# Designing a Minibinder Against Acylphosphatase

Target, an acylphosphatase from the PVC group: MEQRVVYFEGHVQGVGFRYTTAQAARPLAVTGYVRNLPDGRVELVAEGQTSEIDRLLADVREQLGSHIRSEQTDTRPATGQYSDFRVAY

Starting design, an 82-residue minibinder: MPRYTRRQRRKLRRIARKIRRMTMRQKRRLLRRLGRVMGEPWDDLPDDDVDDIIGAATNAAERAARTGRRSELADAALRVFQ

Here is the predicted structure of the unmutated complex.
């Protein structure tokens, strides 16, 4: 189990990023959240097995890749603090 | 599953353009209609959530118009704008 923190830059707000990510997470064994940052980025925090997080990100990139200019990723030990995957505000 | 026809793809492009011009009041009305079609409780959401989901609908319509590939949200948009 790991925690992955991904920051997305580009035309990522107001384009359904949070809705799309939350829908993609529903069938996966991942917890965490997605939210808009005040600086125009989108923050995704996902906890789970590496393969499940990879599947989430692959789906996000497939659906939203034309809006994403860059990503920054940090991998940390899982915290166990999330019970579901949700949109955060 | 069959791809969208050329006529449907043209309509999806028109739908996306129409959505881009909507006010927040119009977006809320559209979202309620889309929610009914999709079985989602999209009434009375905060403005930020409305914009996110409406953005998703716009994006889905544009992708469907470009590629012809079906999606649930593009289907719902076609039903609402028929």

The site centres on the target's loop from Gly14 to Gly16 and the helical stretch from Phe17 to Thr20, with Gln63 and Tyr89 also within reach. At the start, binder Asp52, in helix 3, hydrogen-bonds to the backbone of target Gly16 through Tyr19. Binder Asp48 and Asp52 form salt bridges with target Arg18, while binder Trp42, Ile53 and Ala56 rest against target Tyr19. Binder Asp49 hydrogen-bonds to target Tyr89, and binder Arg63 to the backbone of target Gln63.

Every structure and binding outcome here is computed, not measured.

## 1. L12N

Q: Which word fits the predicted binding of the L12N mutant, stronger or weaker?

A: Stronger, and it becomes the best design so far. Binder position 12 lies in helix 1, where neither leucine nor asparagine keeps a contact with the target, so the contacts do not explain the gain.

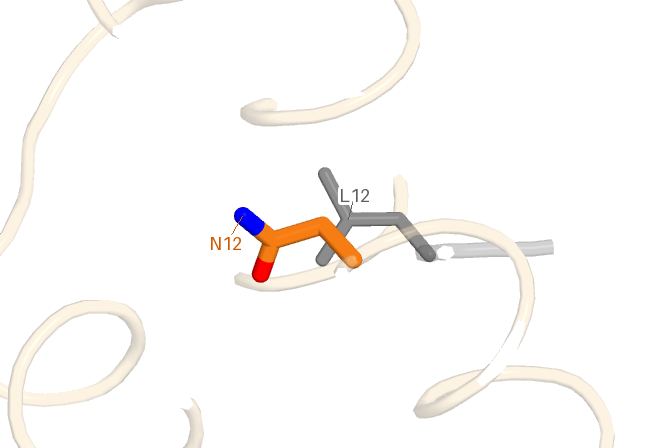
L12N, with the old side chain gray and the new one orange; target residues, blue in close-ups, are too distant to appear here. Only one of the repeated predictions is pictured each time, with dashes for its possible hydrogen bonds; some don't hold up in repeat predictions, and the text doesn't count them.

## 2. T5S/M38L/T67S

Q: In short, what is the expected effect of T5S/M38L/T67S?

A: It is expected to diminish binding greatly and is dropped. Binder Met38, in helix 2, grazes target Tyr19, and leucine loses that touch. Positions 5, in a loop, and 67, in helix 3, hold no target contact before or after. So small a change hardly explains the loss, and no single mutation can be blamed.

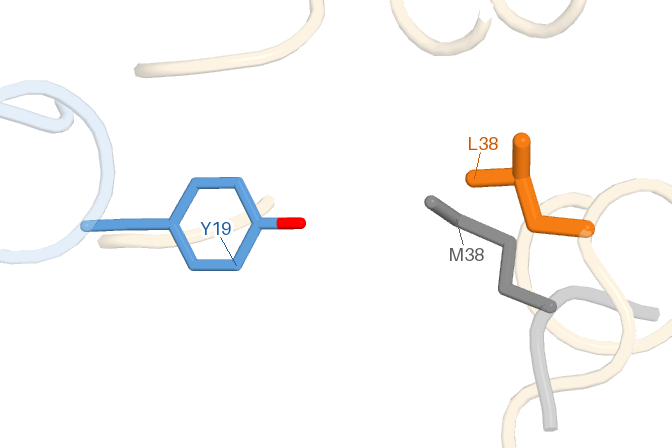
M38L, shown with target Tyr19.

## 3. D52E

Q: Is the D52E mutant predicted to bind the target worse?

A: Yes, far worse, so it is set aside. Binder Asp52 hydrogen-bonds along the backbone of target Gly16 through Tyr19 and pairs with Arg18. With glutamate, the binder cannot be placed reliably. The charge is the same, so the extra methylene group seems hard to accommodate in this particular design.

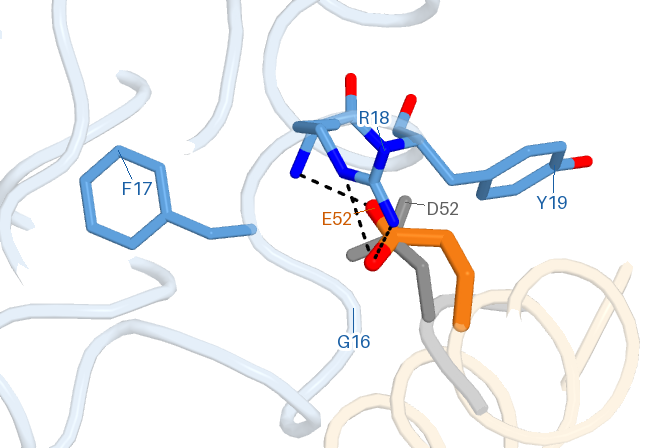
D52E, shown with target Gly16, Phe17, Arg18 and Tyr19.

## 4. S71P

Q: What is the net effect on modelled binding when the best design so far receives S71P?

A: Essentially none, and Ser71 stays. Neither residue at this binder loop position engages the target. A salt bridge from binder Arg69 to target Glu62 disappears, at no evident cost.

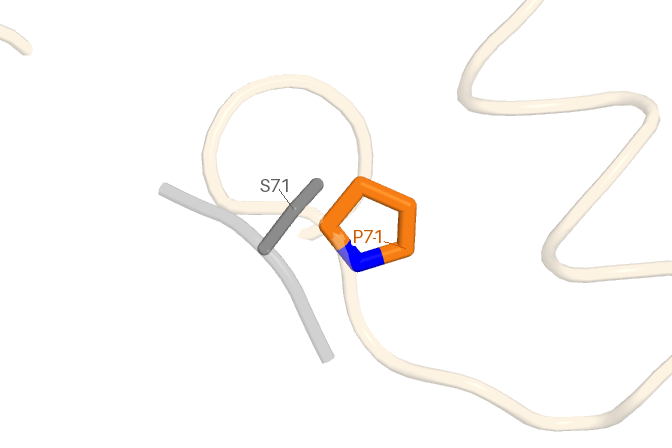
S71P, with no target residue near enough to draw.

## 5. M38R/D49E/A56I

Q: How would you characterise the predicted outcome of M38R/D49E/A56I?

A: Severely impaired binding, and the mutant is discarded. Beforehand, binder Met38 brushes target Tyr19, Ala56 rests on that same tyrosine, and Asp49 pairs with target Arg18 while leaning on Tyr89. Afterwards, no dependable complex emerges. A bulky isoleucine may crowd the interface, but the three mutations cannot be separated here.

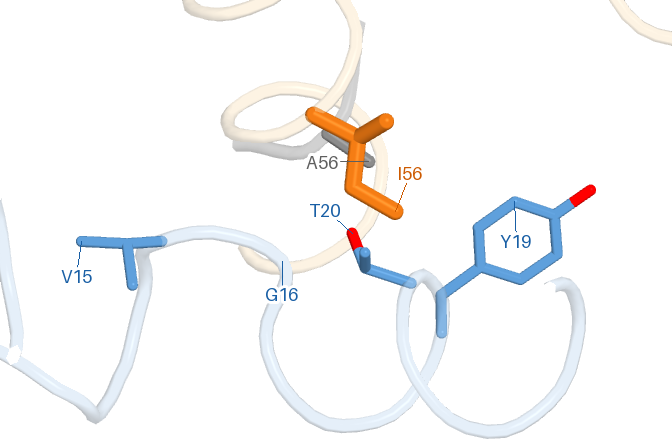
A56I, shown with target Val15, Gly16, Tyr19 and Thr20.

## 6. D52E/R63V/F81L

Q: Briefly, what does D52E/R63V/F81L do to predicted binding?

A: It improves it, and all three join L12N in the best design so far. Binder Glu52 keeps the salt bridge to target Arg18 and the backbone hydrogen bonds to Arg18 and Tyr19, gives up those to Gly16 and Phe17, and adds packing against Tyr19. Binder Val63 lies against target Gln63, where arginine made a hydrogen bond. Position 81, in helix 4, stays out of contact.

Elsewhere, binder Asn59 gains a hydrogen bond to the backbone of target Gln63, and binder Arg69 pairs with target Asp59 and rests on Glu62. Binder Asp48 and Asp49 release target Arg18. Since D52E alone scores so poorly, its effect evidently depends on the accompanying mutations.

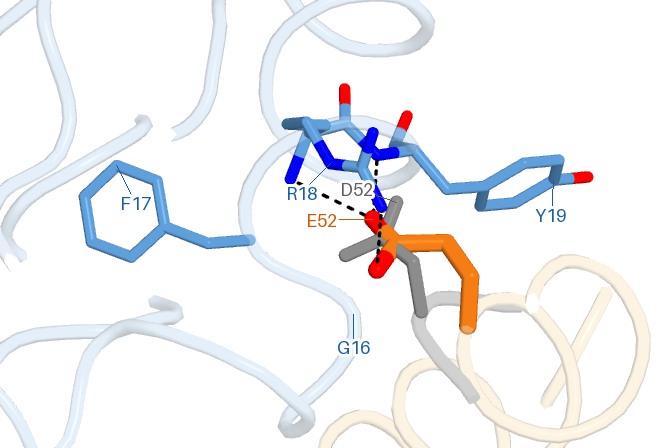
D52E within the triple mutant, shown with target Gly16 through Tyr19.

## 7. I53V

Q: Stronger or weaker: which describes the computed binding of I53V?

A: Much weaker, so Ile53 remains. This helix 3 residue only just reaches target Tyr19, and valine, one carbon smaller, does not. Binder Asn59 also loses a hydrogen bond to target His67. New links from binder Glu52 to the target's Gly16 backbone and from binder Glu72 to target Arg26 do not compensate. Perhaps isoleucine helps seat the helix.

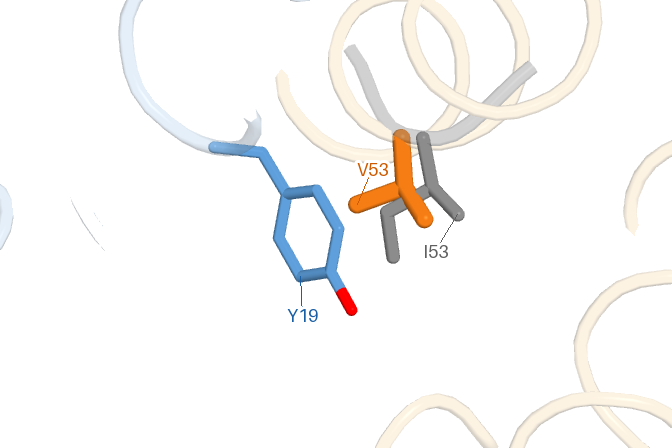
I53V, shown with target Tyr19.

## 8. E62I

Q: What should we expect from E62I?

A: It is expected to diminish binding and is not kept. Binder Glu62, in helix 3, lightly touches target His67, whereas isoleucine makes no lasting contact. A polar side chain may better suit this spot beside a histidine, though the evidence is thin.

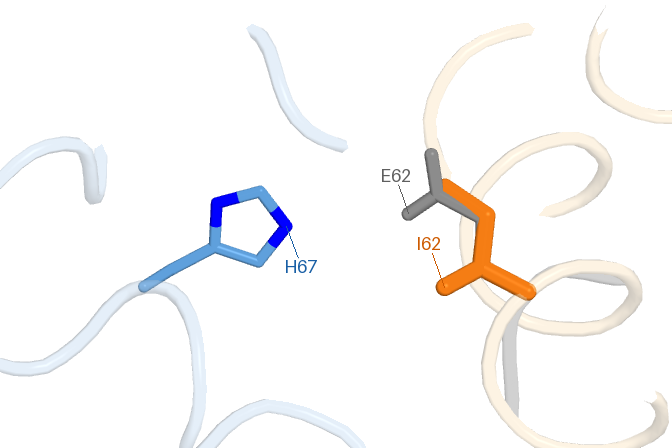
E62I, shown with target His67.

## 9. V63Q

Q: Is V63Q expected to bind the target worse?

A: Yes, much worse, and Val63 stays. The new glutamine still lies against target Gln63 and adds hydrogen bonds to the backbone of target Glu62 and Gln63. However, binder Asn59 switches its hydrogen bond from the backbone of target Gln63 to that of Val15, and binder Arg69 stops packing against target Glu62. The added bonds seem to come at the expense of neighbouring contacts.

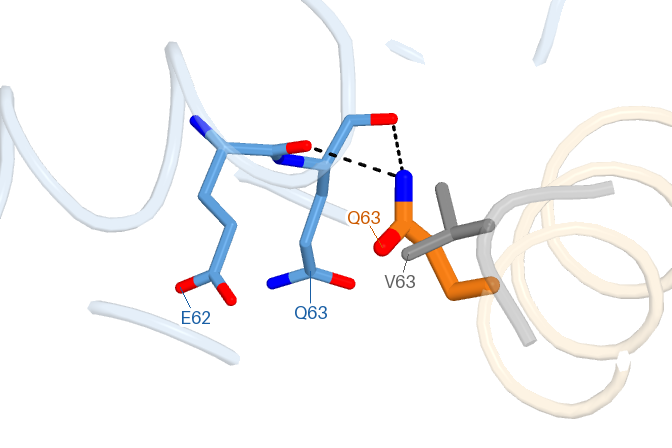
V63Q, shown with target Glu62 and Gln63.

## 10. A56L

Q: What is the net effect on predicted binding of adding A56L?

A: A large net loss, so Ala56 is retained. Its methyl group sits against target Tyr19, and with leucine the binder finds no convincing placement. As with the mutant containing A56I, the likely reading is that there is too little room for a large side chain.

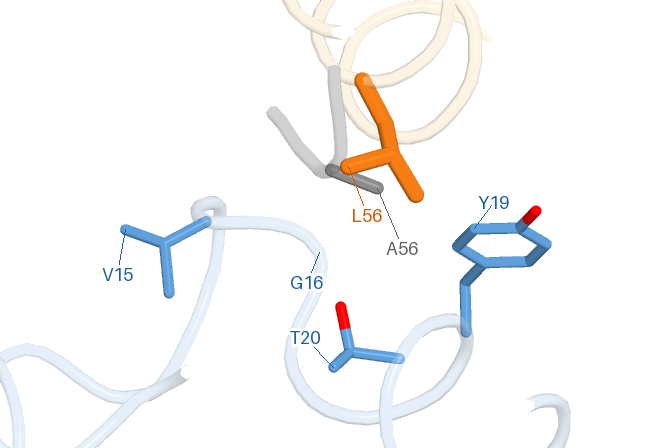
A56L, shown with target Val15, Gly16, Tyr19 and Thr20.

## 11. D51N/A56G/V63I

Q: How should we describe the modelled outcome of D51N/A56G/V63I?

A: Greatly impaired binding, and none is carried forward. In helix 3, Asn51 loses the aspartate's faint touch on target Gly14. Binder Gly56 merely skims target Val15, Gly16, Tyr19 and Thr20, where alanine packed against Tyr19. Binder Ile63 rests on target Gln63 as valine did. Glycine removes a methyl group and tends to loosen helices, making it a plausible but unproven cause.

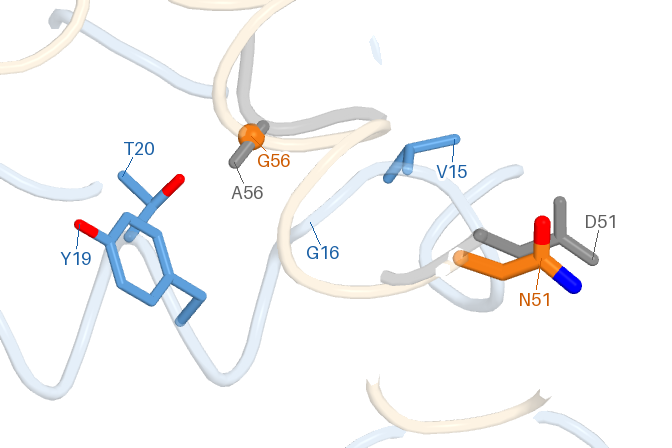
A56G and D51N, shown with target Val15, Gly16, Tyr19 and Thr20.

## 12. E52D

Q: Briefly, E52D and predicted binding?

A: It impairs it, so Glu52 stays. Aspartate keeps the salt bridge and backbone hydrogen bonds but no longer packs against target Tyr19. Binder Asp48 regains target Arg18 and binder Asp49 bonds to target Tyr89, without making up the difference. This reversal isolates position 52: alongside Val63 and Leu81, glutamate is preferred, possibly for its longer reach.

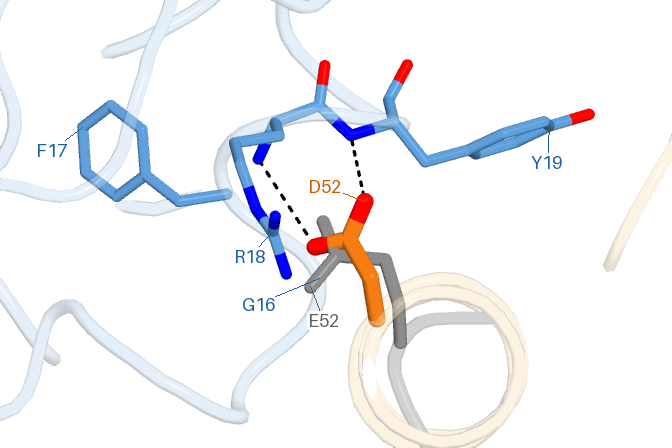
E52D, shown with target Gly16 through Tyr19.

## 13. E52D/G55D/R69G

Q: Is the modelled binding of E52D/G55D/R69G stronger or weaker?

A: Far weaker, with no trustworthy arrangement on the target, and the mutant is rejected. Besides shortening Glu52, it puts a charged side chain on helix 3 where binder Gly55 skims target Gly14 through Gly16. It also removes the loop residue Arg69, which forms salt bridges with target Asp59 and Glu62. Crowding and lost charge pairing could both contribute.

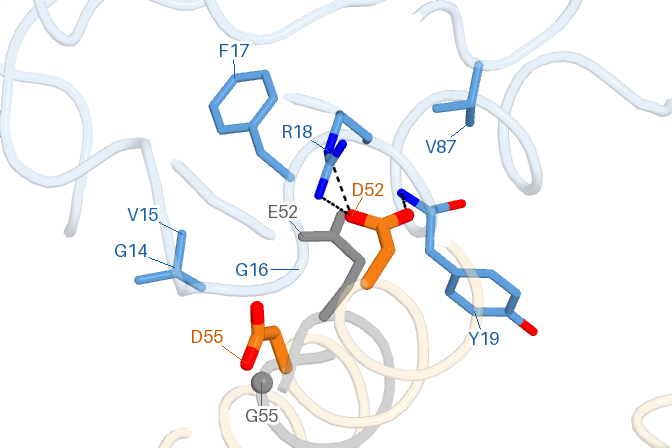
E52D and G55D, shown with target Gly14 through Tyr19 and Val87.

## 14. A64G

Q: A short answer, please: what is the expected effect of A64G?

A: It is expected to enhance binding, and this mutant becomes the best design so far. Neither residue at this helix 3 position holds a target contact. Binder Asp49 gains a hydrogen bond to target Tyr89, so the benefit may come indirectly, through a small adjustment of the helix.

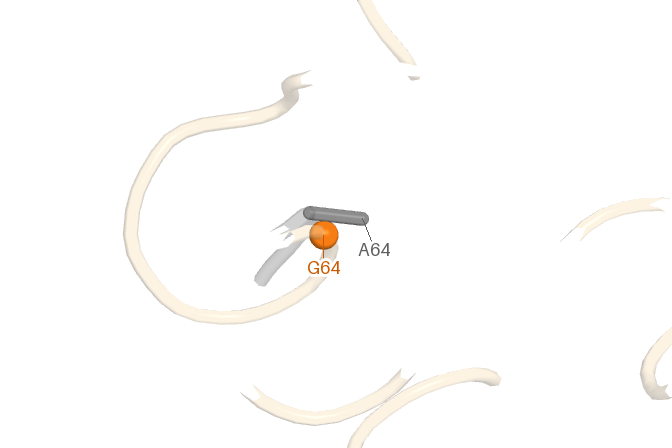
A64G, with no target residue close enough to show.

## 15. L31A

Q: Is the L31A mutant predicted to bind worse?

A: Yes, far worse, so Leu31 is kept. Neither side chain at this helix 2 position engages the target, yet binder Asp49 loses its hydrogen bond to target Tyr89. Leucine may support the binder's own fold, which the interface contacts cannot confirm.

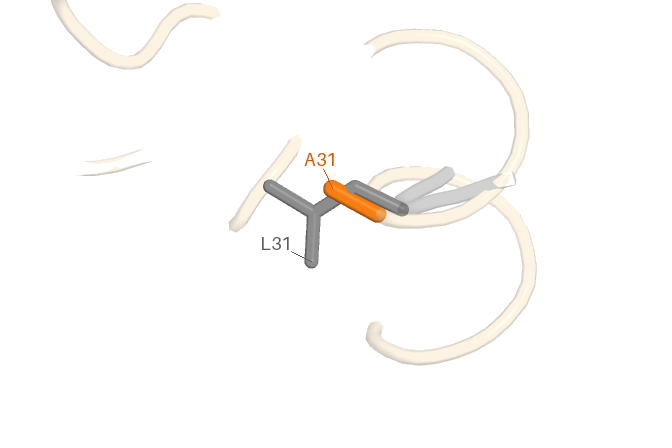
L31A, with no target residue in range.

## 16. L45D

Q: What net effect does L45D have on computed binding?

A: No appreciable effect, and Leu45 remains. This binder loop position stays clear of the target either way. The bond from binder Asp49 to target Tyr89 vanishes here too, suggesting that its loss alone cannot explain L31A.

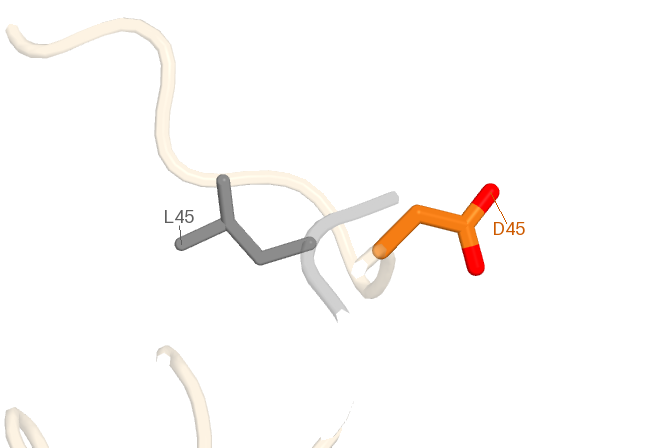
L45D, with no target residue near enough to appear.

## What the target wants from a binder

The best design overall carries L12N/D52E/R63V/A64G/F81L: MPRYTRRQRRKNRRIARKIRRMTMRQKRRLLRRLGRVMGEPWDDLPDDDVDEIIGAATNAAEVGARTGRRSELADAALRVLQ

It is predicted to bind far better than the starting design, with a confidently modelled interface.

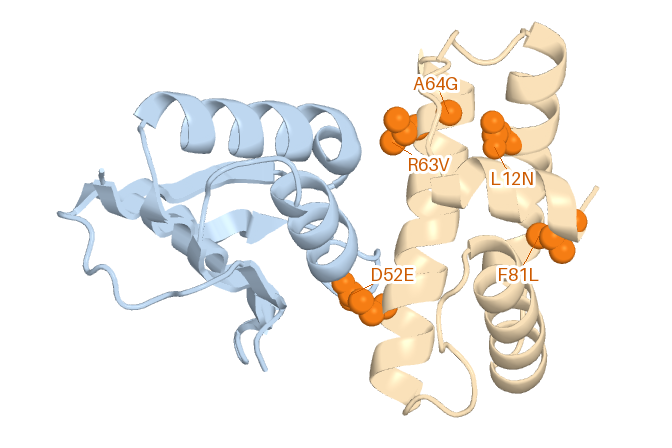
The final complex, with the target pale blue, the binder pale orange and side chains that differ from the start as orange spheres.

The predictions favor an interface carried by binder helix 3, with an acidic residue at position 52 meeting the backbone of target Phe17 through Tyr19 and pairing with Arg18. The start of a helix exposes backbone NH groups, which suit a carboxylate. Glutamate is preferred in the company of Val63 and Leu81, and aspartate without them.

Around target Tyr19, they favor nonpolar side chains: binder Trp42, Ile53, Leu73 and a small Ala56. Along the target's other helix, they favor compact Val63 against Gln63, polar Asn59 bonding to His67 and the Gln63 backbone, and positive Arg69 facing Asp59 and Glu62. Binder Asn12 and Gly64 help without direct contact.

In the binder, the predictions argue against enlarging Ala56, trimming Ile53 or Leu31, and placing isoleucine at 62 or glutamine at 63. Glycine at 56 or 69 and aspartate at 55 are also suspect, though each appears only in combination with other mutations.